# Design review: a minibinder on a helical face of an Ornithobacterium protein

The surface under review is a tyrosine-rich helical face of a four helix bundle protein from Ornithobacterium rhinotracheale, with leucines and charged residues among its rings. A 75-residue minibinder covers it with its first and third helices. All structures and binding effects here come from computation, not experiment.

Target sequence: MRLLIYKEVYDFLLKCYQKTEKYPSSYKHSLGKEQKEKAMELLYSIYDWQLKEEHGSSDEVCKWIELNRVLLRLSFDLELISYAYYVETNKQLKKISAILKSNEFIAKE

Starting binder sequence: SSMIIERMFALEGSLLRKSPEDAAETARRVLRRFRSRLKGRLAELAEIMIRAVYERNRDSLPPEVREAVERELAR

Folding the sequences together gives this model.
Amino acid sequence: MRLLIYKEVYDFLLKCYQKTEKYPSSYKHSLGKEQKEKAMELLYSIYDWQLKEEHGSSDEVCKWIELNRVLLRLSFDLELISYAYYVETNKQLKKISAILKSNEFIAKE
Amino acid sequence: SSMIIERMFALEGSLLRKSPEDAAETARRVLRRFRSRLKGRLAELAEIMIRAVYERNRDSLPPEVREAVERELAR
């Protein structure tokens, strides 16, 4: 389980870096740079979450997931990515969120 | 930061070429760089990411490539 989330986040990072390197120069070092940095922040937050507590809250990770969704939507609205890429990458972020939820402590029904 | 992810890209590229010598040398170079430049949490994260990259590719690797890389990871 531990390694699964890192494999998913790595795949997201790889796609993010590959796509943003193909942005027009006016966006590559602005929005593209932000997207790469926020994808790295997501990775760091996942590591911090696991390091701190086995049963700790994933709220901070979820905040970084949502920021990545906002930037992804902006890149779609600016026509920097295709609809297919947008849909697939959102599915990937949803999968990361689902892995987090499966690892959270749930004491109730 | 970019140091971790760029080296992960280099490692994966070497795995996809499926040369045991190339993959072992790349893994050795990446590990040496991480171990000399990173400490604490970042060093632990870097090791996790190396393993994640290897594991996502392992099933597609010839046995000799797997053995060569695993030897470097075990150091």
């Amino acid at each position: 389980m531990r390694l699964l989330i890192y494999k998913e986040v790595y795949d997201f990072l790889l796609k993010c870096y590959q796509k943003t390197e193909k942005y027009p120069s006016s966006y590559k070092h602005s929005l593209g740079k932000e997207q790469k940095e926020k994808a790295m922040e997501l990775l760091y937050s996942i590591y911090d979450w696991q390091l701190k507590e086995e049963h700790g809250s994933s709220d901070e990770v979820c905040k970084w997931i949502e920021l990545n969704r906002v930037l992804l939507r902006l890149s779609f609205d600016l026509e920097l990515i295709s609809y297919a890429y947008y849909v697939e990458t959102n599915k990937q972020l949803k999968k990361i969120s689902a892995i987090l939820k499966s690892n959270e402590f749930i004491a109730k029904e | 930061s970019s140091m971790i992810i760029e080296r992960m890209f280099a490692l994966e590229g070497s795995l996809l070429r499926k040369s045991p010598e190339d993959a072992a040398e790349t893994a050795r170079r990446v590990l040496r760089r991480f171990r000399s430049r990173l400490k604490g949490r970042l060093a632990e994260l870097a090791e996790i990411m190396i393993r994640a990259v290897y594991e996502r590719n392992r099933d597609s690797l010839p046995p000799e490539v797997r053995e060569a890389v695993e030897r470097e990871l075990a150091r």

Each variant changes the current lead, initially the starting binder, and is compared with it.

## The rim and the aromatic centre

E55D shortens a helix 3 glutamate that rests against target L3. This presumably makes the binder far inferior to the current lead. The complex cannot be modelled reliably; aspartate's shorter reach and poorer helix propensity may both contribute.

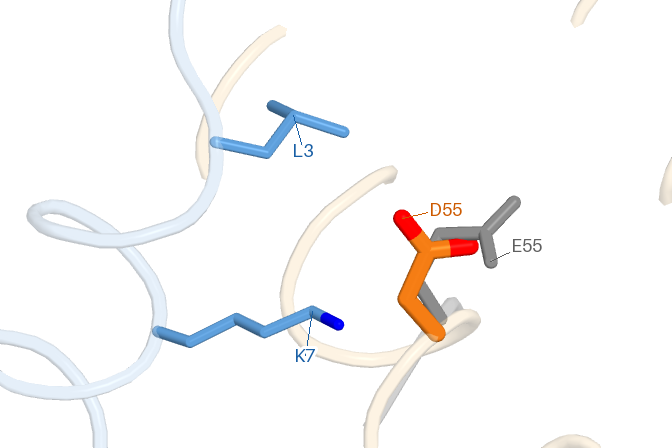
E55D near target L3 and K7, with the old side chain gray, the new one orange and target residues blue. In every panel, a dashed line is a polar contact in that particular model; the description keeps to bonds found in a majority of the models.

F9E puts an acid in place of a helix 1 ring lying against target Y10, L14 and Y17. Binding should be much weaker. No dependable placement emerges, plausibly because a charge is costly to bury among these nonpolar surfaces.

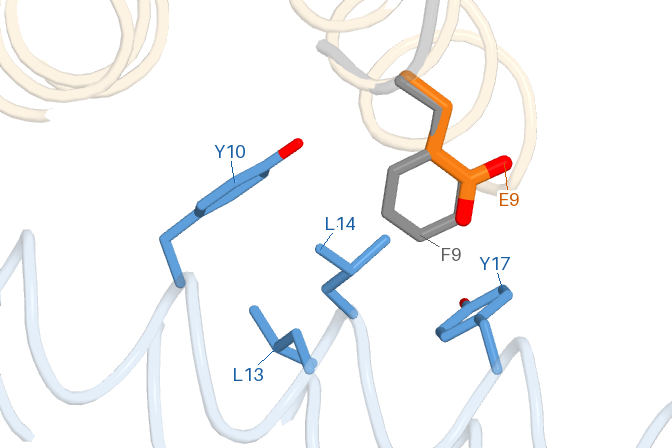
F9E, overlaid on the lead's pose, with target Y10, L13, L14 and Y17.

In E12Q+R41E+L45M, binder E12 starts out hydrogen-bonded to target Y10, R41 forms a salt bridge with target D48, and L45 nestles among target Y6, L43, Y44 and Y47. The variant is thought to be far less able to bind. Its position is uncertain. Repulsion between the new glutamate and D48 is a suspect, though no change is isolated.

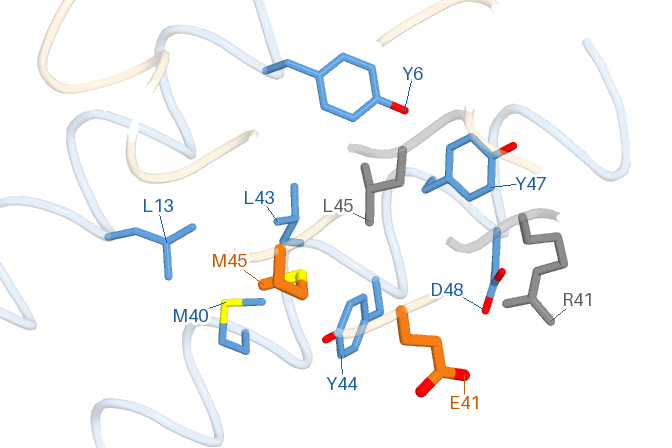
L45M and R41E, overlaid on the lead's pose, near target L43, Y44, Y47 and D48.

S1G+L42M+M49F alters binder S1, whose backbone hydrogen-bonds to target Y44; L42, which grazes that tyrosine; and M49, which meets target Y6, Y10 and L43. Predicted binding suffers badly, with no settled arrangement. A rigid ring may crowd position 49, but the other changes could share the blame.

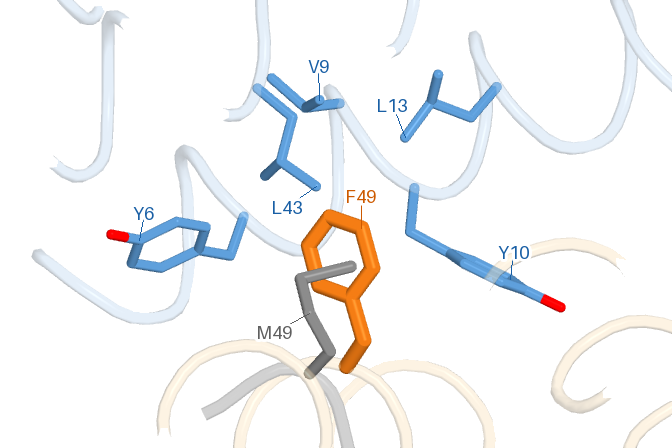
M49F beside target Y6, Y10 and L43.

F9Y+L45V+E55D adds a hydroxyl to the ring facing target L14 and Y17, trims the leucine facing target L43, and shortens the glutamate by target L3. The modelled complex is much less stable and its geometry unresolved. E55D alone does similar harm, so this says little about its companions.

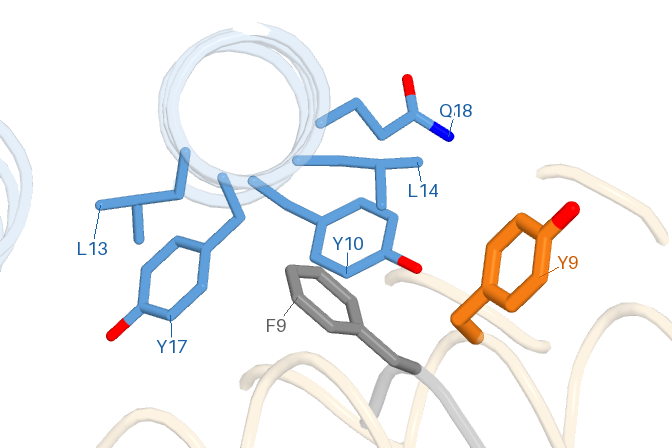
F9Y beside target Y10, L14 and Y17.

I48P replaces a helix 3 isoleucine touching target Y6 and Y47. Introducing it sharply decreases predicted affinity and leaves the docking in doubt. Proline lacks the backbone hydrogen a helix needs, so it probably distorts this binding helix.

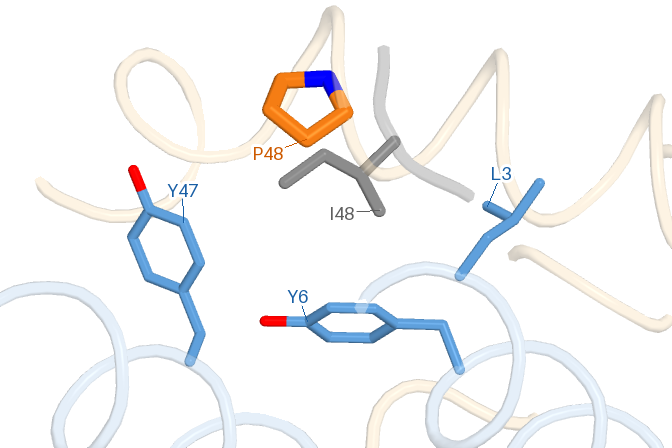
I48P, overlaid on the lead's pose, with target L3, Y6 and Y47.

## Around target Y10 and D11

R56Y swaps out a helix 3 arginine that leans on target Y10 and forms a salt bridge with target D11. The resulting binder is presumably inferior to the current lead. There are no trustworthy new contacts to inspect, but the ring may not repay the lost charge pair in this setting.

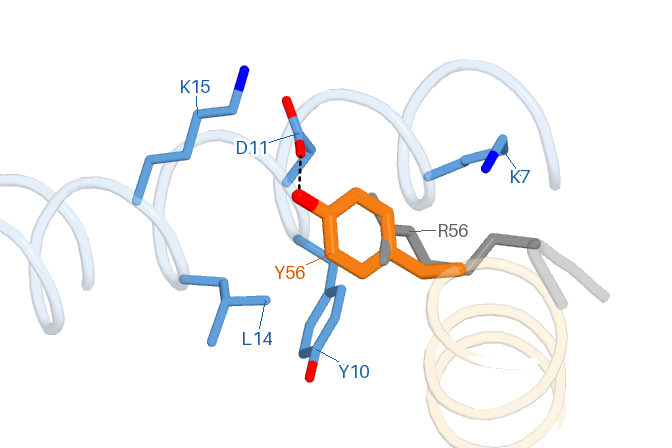
R56Y near target K7, Y10 and D11.

R56M replaces the same arginine with a flexible, nonpolar chain. This too should weaken binding, and the placement is again unclear. Methionine offers target D11 no polar partner, a likely cost.

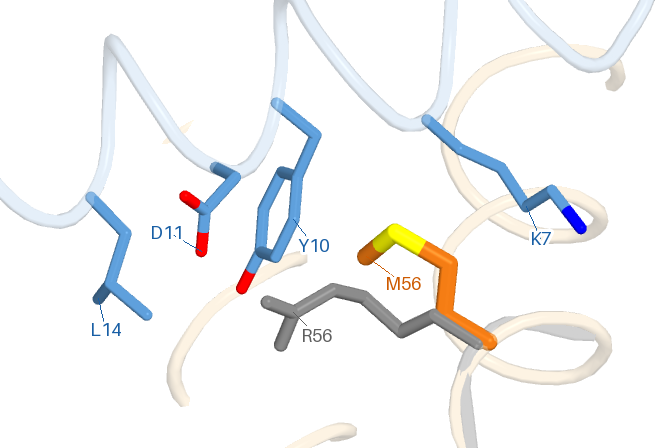
R56M, overlaid on the lead's pose, near target K7, Y10 and D11.

E12R+L45V+R56Y changes the glutamate hydrogen-bonded to target Y10, the leucine among target Y6, L43, Y44 and Y47, and the arginine paired with target D11. The variant is thought to be far better able to bind, and it becomes the current lead. Binder R12 gives up the Y10 bond and lies against target L14. V45 keeps its predecessor's neighbours except Y6. Y56 meets target K7, Y10 and D11, hydrogen-bonding to the last. Elsewhere, binder R41 gains contact with target Y44 and E55 with target K7, while F9 leaves target Y10.

A small reseating of the helices may let the new tyrosine fit. Since R56Y alone is unfavourable, the gain depends on context, and no single change can claim it.

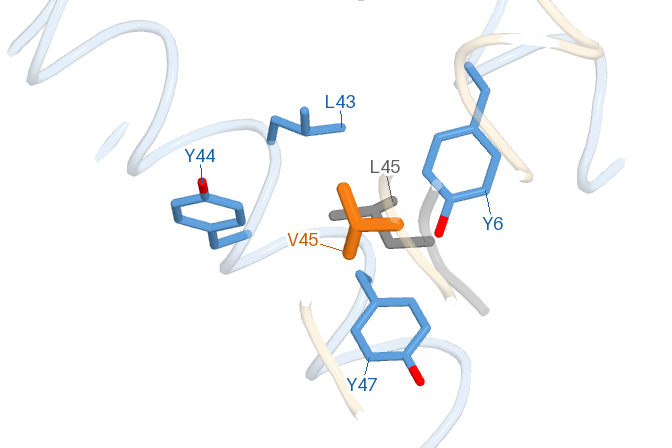
L45V among target Y6, L43, Y44 and Y47.

I5V+I48Q+M49W alters three nonpolar contacts: binder I5 with target Y17 and M40, I48 with target Y6 and Y47, and M49 with target Y6, Y10 and L43. Computed binding suffers heavily, and no credible complex results. Lost bulk at 5, polarity at 48 and crowding at 49 are all possible causes.

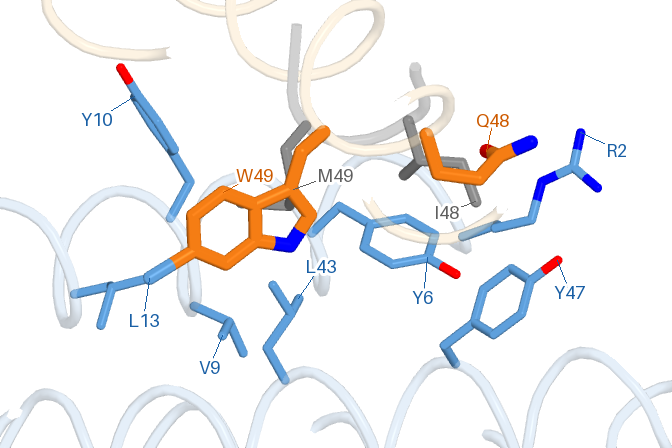
M49W and I48Q near target Y6, Y10, L43 and Y47.

## Around target Y44 and Y47

E44D shortens a helix 3 glutamate that touches and hydrogen-bonds to target Y47. The complex is predicted to be about equally stable, and the lead stays. Aspartate keeps both interactions, suggesting that either acid can reach.

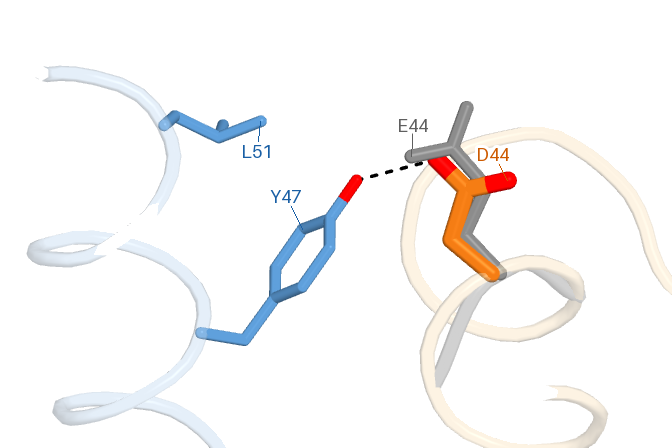
E44D with target Y47 and L51.

L42V trims a helix 3 leucine now resting on target Y44. Expected affinity is essentially unchanged, and the change is not kept. Valine still reaches Y44, while binder F9 gains target Q18 and M49 loses target Y6. A smaller nonpolar group apparently suffices.

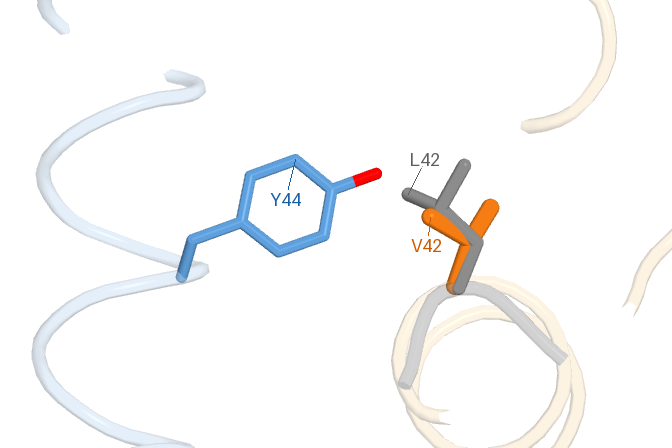
L42V beside target Y44.

R41T removes the arginine that runs along target Y44 and Y47 and pairs with target D48. This presumably leaves the binder far inferior to the current lead. The model finds no convincing fit, likely because threonine supplies neither the reach nor the charge.

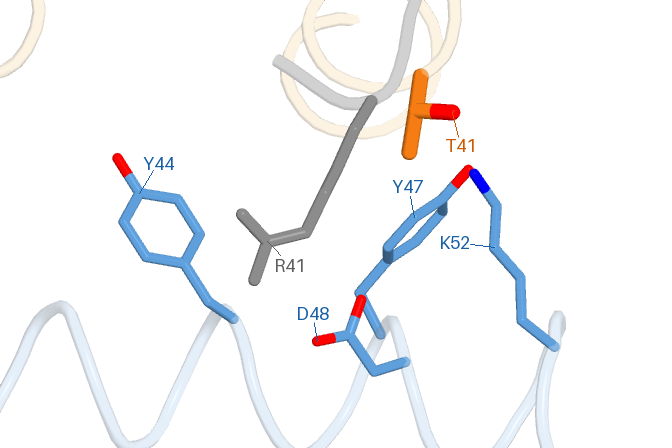
R41T, overlaid on the lead's pose, near target Y44, Y47 and D48.

S1W enlarges the binder's first residue, which now only brushes target M40 and Y44. Binding should be much weaker, with the orientation undetermined. Such faint original contacts do not explain the loss, though the large ring may lack room.

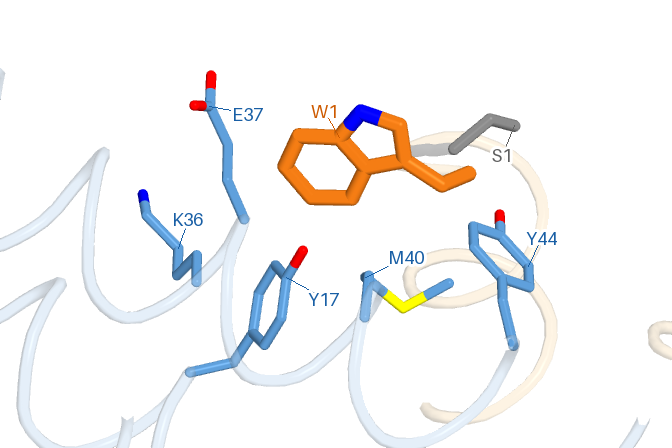
S1W, overlaid on the lead's pose, near target Y17, M40 and Y44.

## Around target Y6 and Y10

A52E replaces a small helix 3 residue lying against target Y6. The variant is thought to be far less able to bind and has no clear seat on the target. The helices probably approach too closely here for a longer, charged side chain.

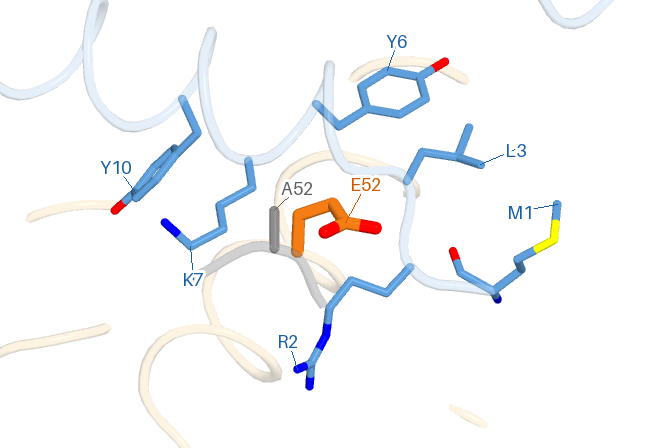
A52E near target L3, Y6, K7 and Y10.

R12H+R41A+M49L changes the arginine on target L14, the arginine paired with target D48, and the methionine meeting target Y6, Y10 and L43. Predicted binding suffers greatly, and the arrangement is unreliable. Losing R41 is a plausible cause, given R41T, but is not isolated here.

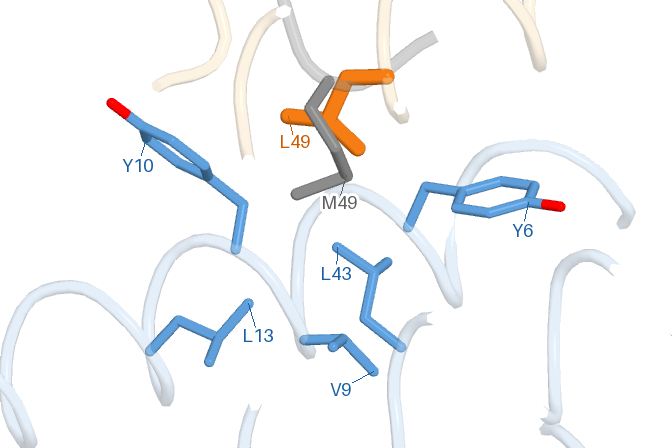
M49L within the combined variant, near target Y6, Y10 and L43.

M49L alone exchanges that methionine for a branched nonpolar residue. The modelled complex is more stable, and this becomes the current lead. Binder L49 retains only target Y10, while M8 gains target L14 and F9 gains target Q18. The compact leucine may let helix 1 settle closer. The preceding loss therefore points to R12H, R41A or both.

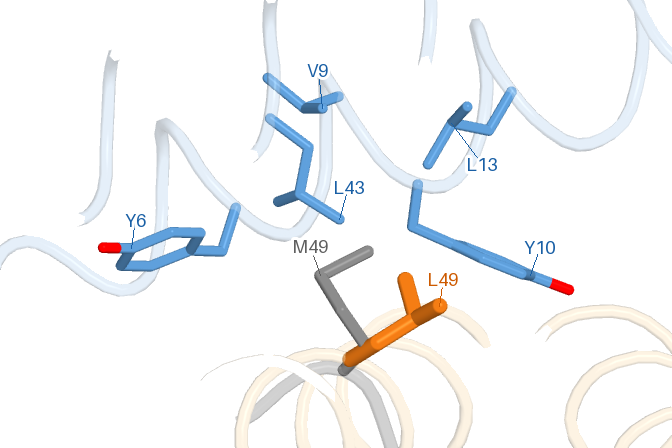
M49L as a single change, near target Y6, Y10 and L43.

## The whole interface

The best design overall carries E12R+L45V+M49L+R56Y. It is predicted to bind far better than the start, with a confidently modelled interface.

Final binder sequence: SSMIIERMFALRGSLLRKSPEDAAETARRVLRRFRSRLKGRLAEVAEILIRAVYEYNRDSLPPEVREAVERELAR

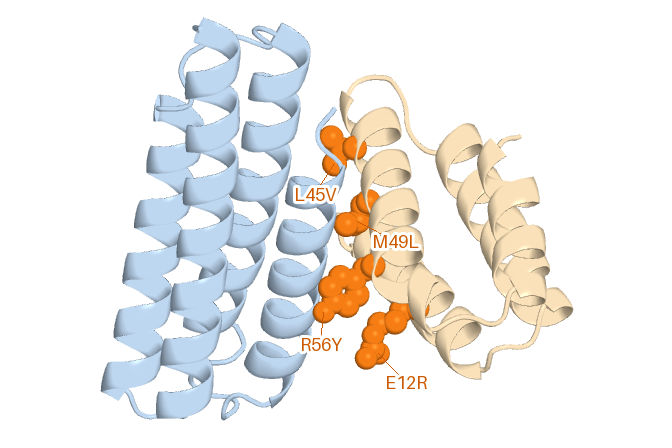
The final complex, with the target pale blue, the binder pale orange and side chains that differ from the start as orange spheres.

The predictions favor nonpolar cover for this target's tyrosines and leucines. On binder helix 1, I5, M8 and F9 span target Y10, L14, Y17 and M40. On helix 3, V45 and I48 sit against target Y47, L49 and V53 against Y10, and a small A52 against Y6.

Around this core, they favor arginine at binder position 41 for target D48 and a full-length glutamate at 55 by target L3 and K7. Tyrosine at 56, bonded to target D11, is supported only alongside R12 and V45. Position 44 accepts either acid, and 42 takes leucine or valine.

The changes to avoid are acids at binder positions 9 and 52, proline at 48, tryptophan at 1, and shortening at 41 or 55. Aromatic rings at 49 are also suspect, although they appear only in combination with other changes.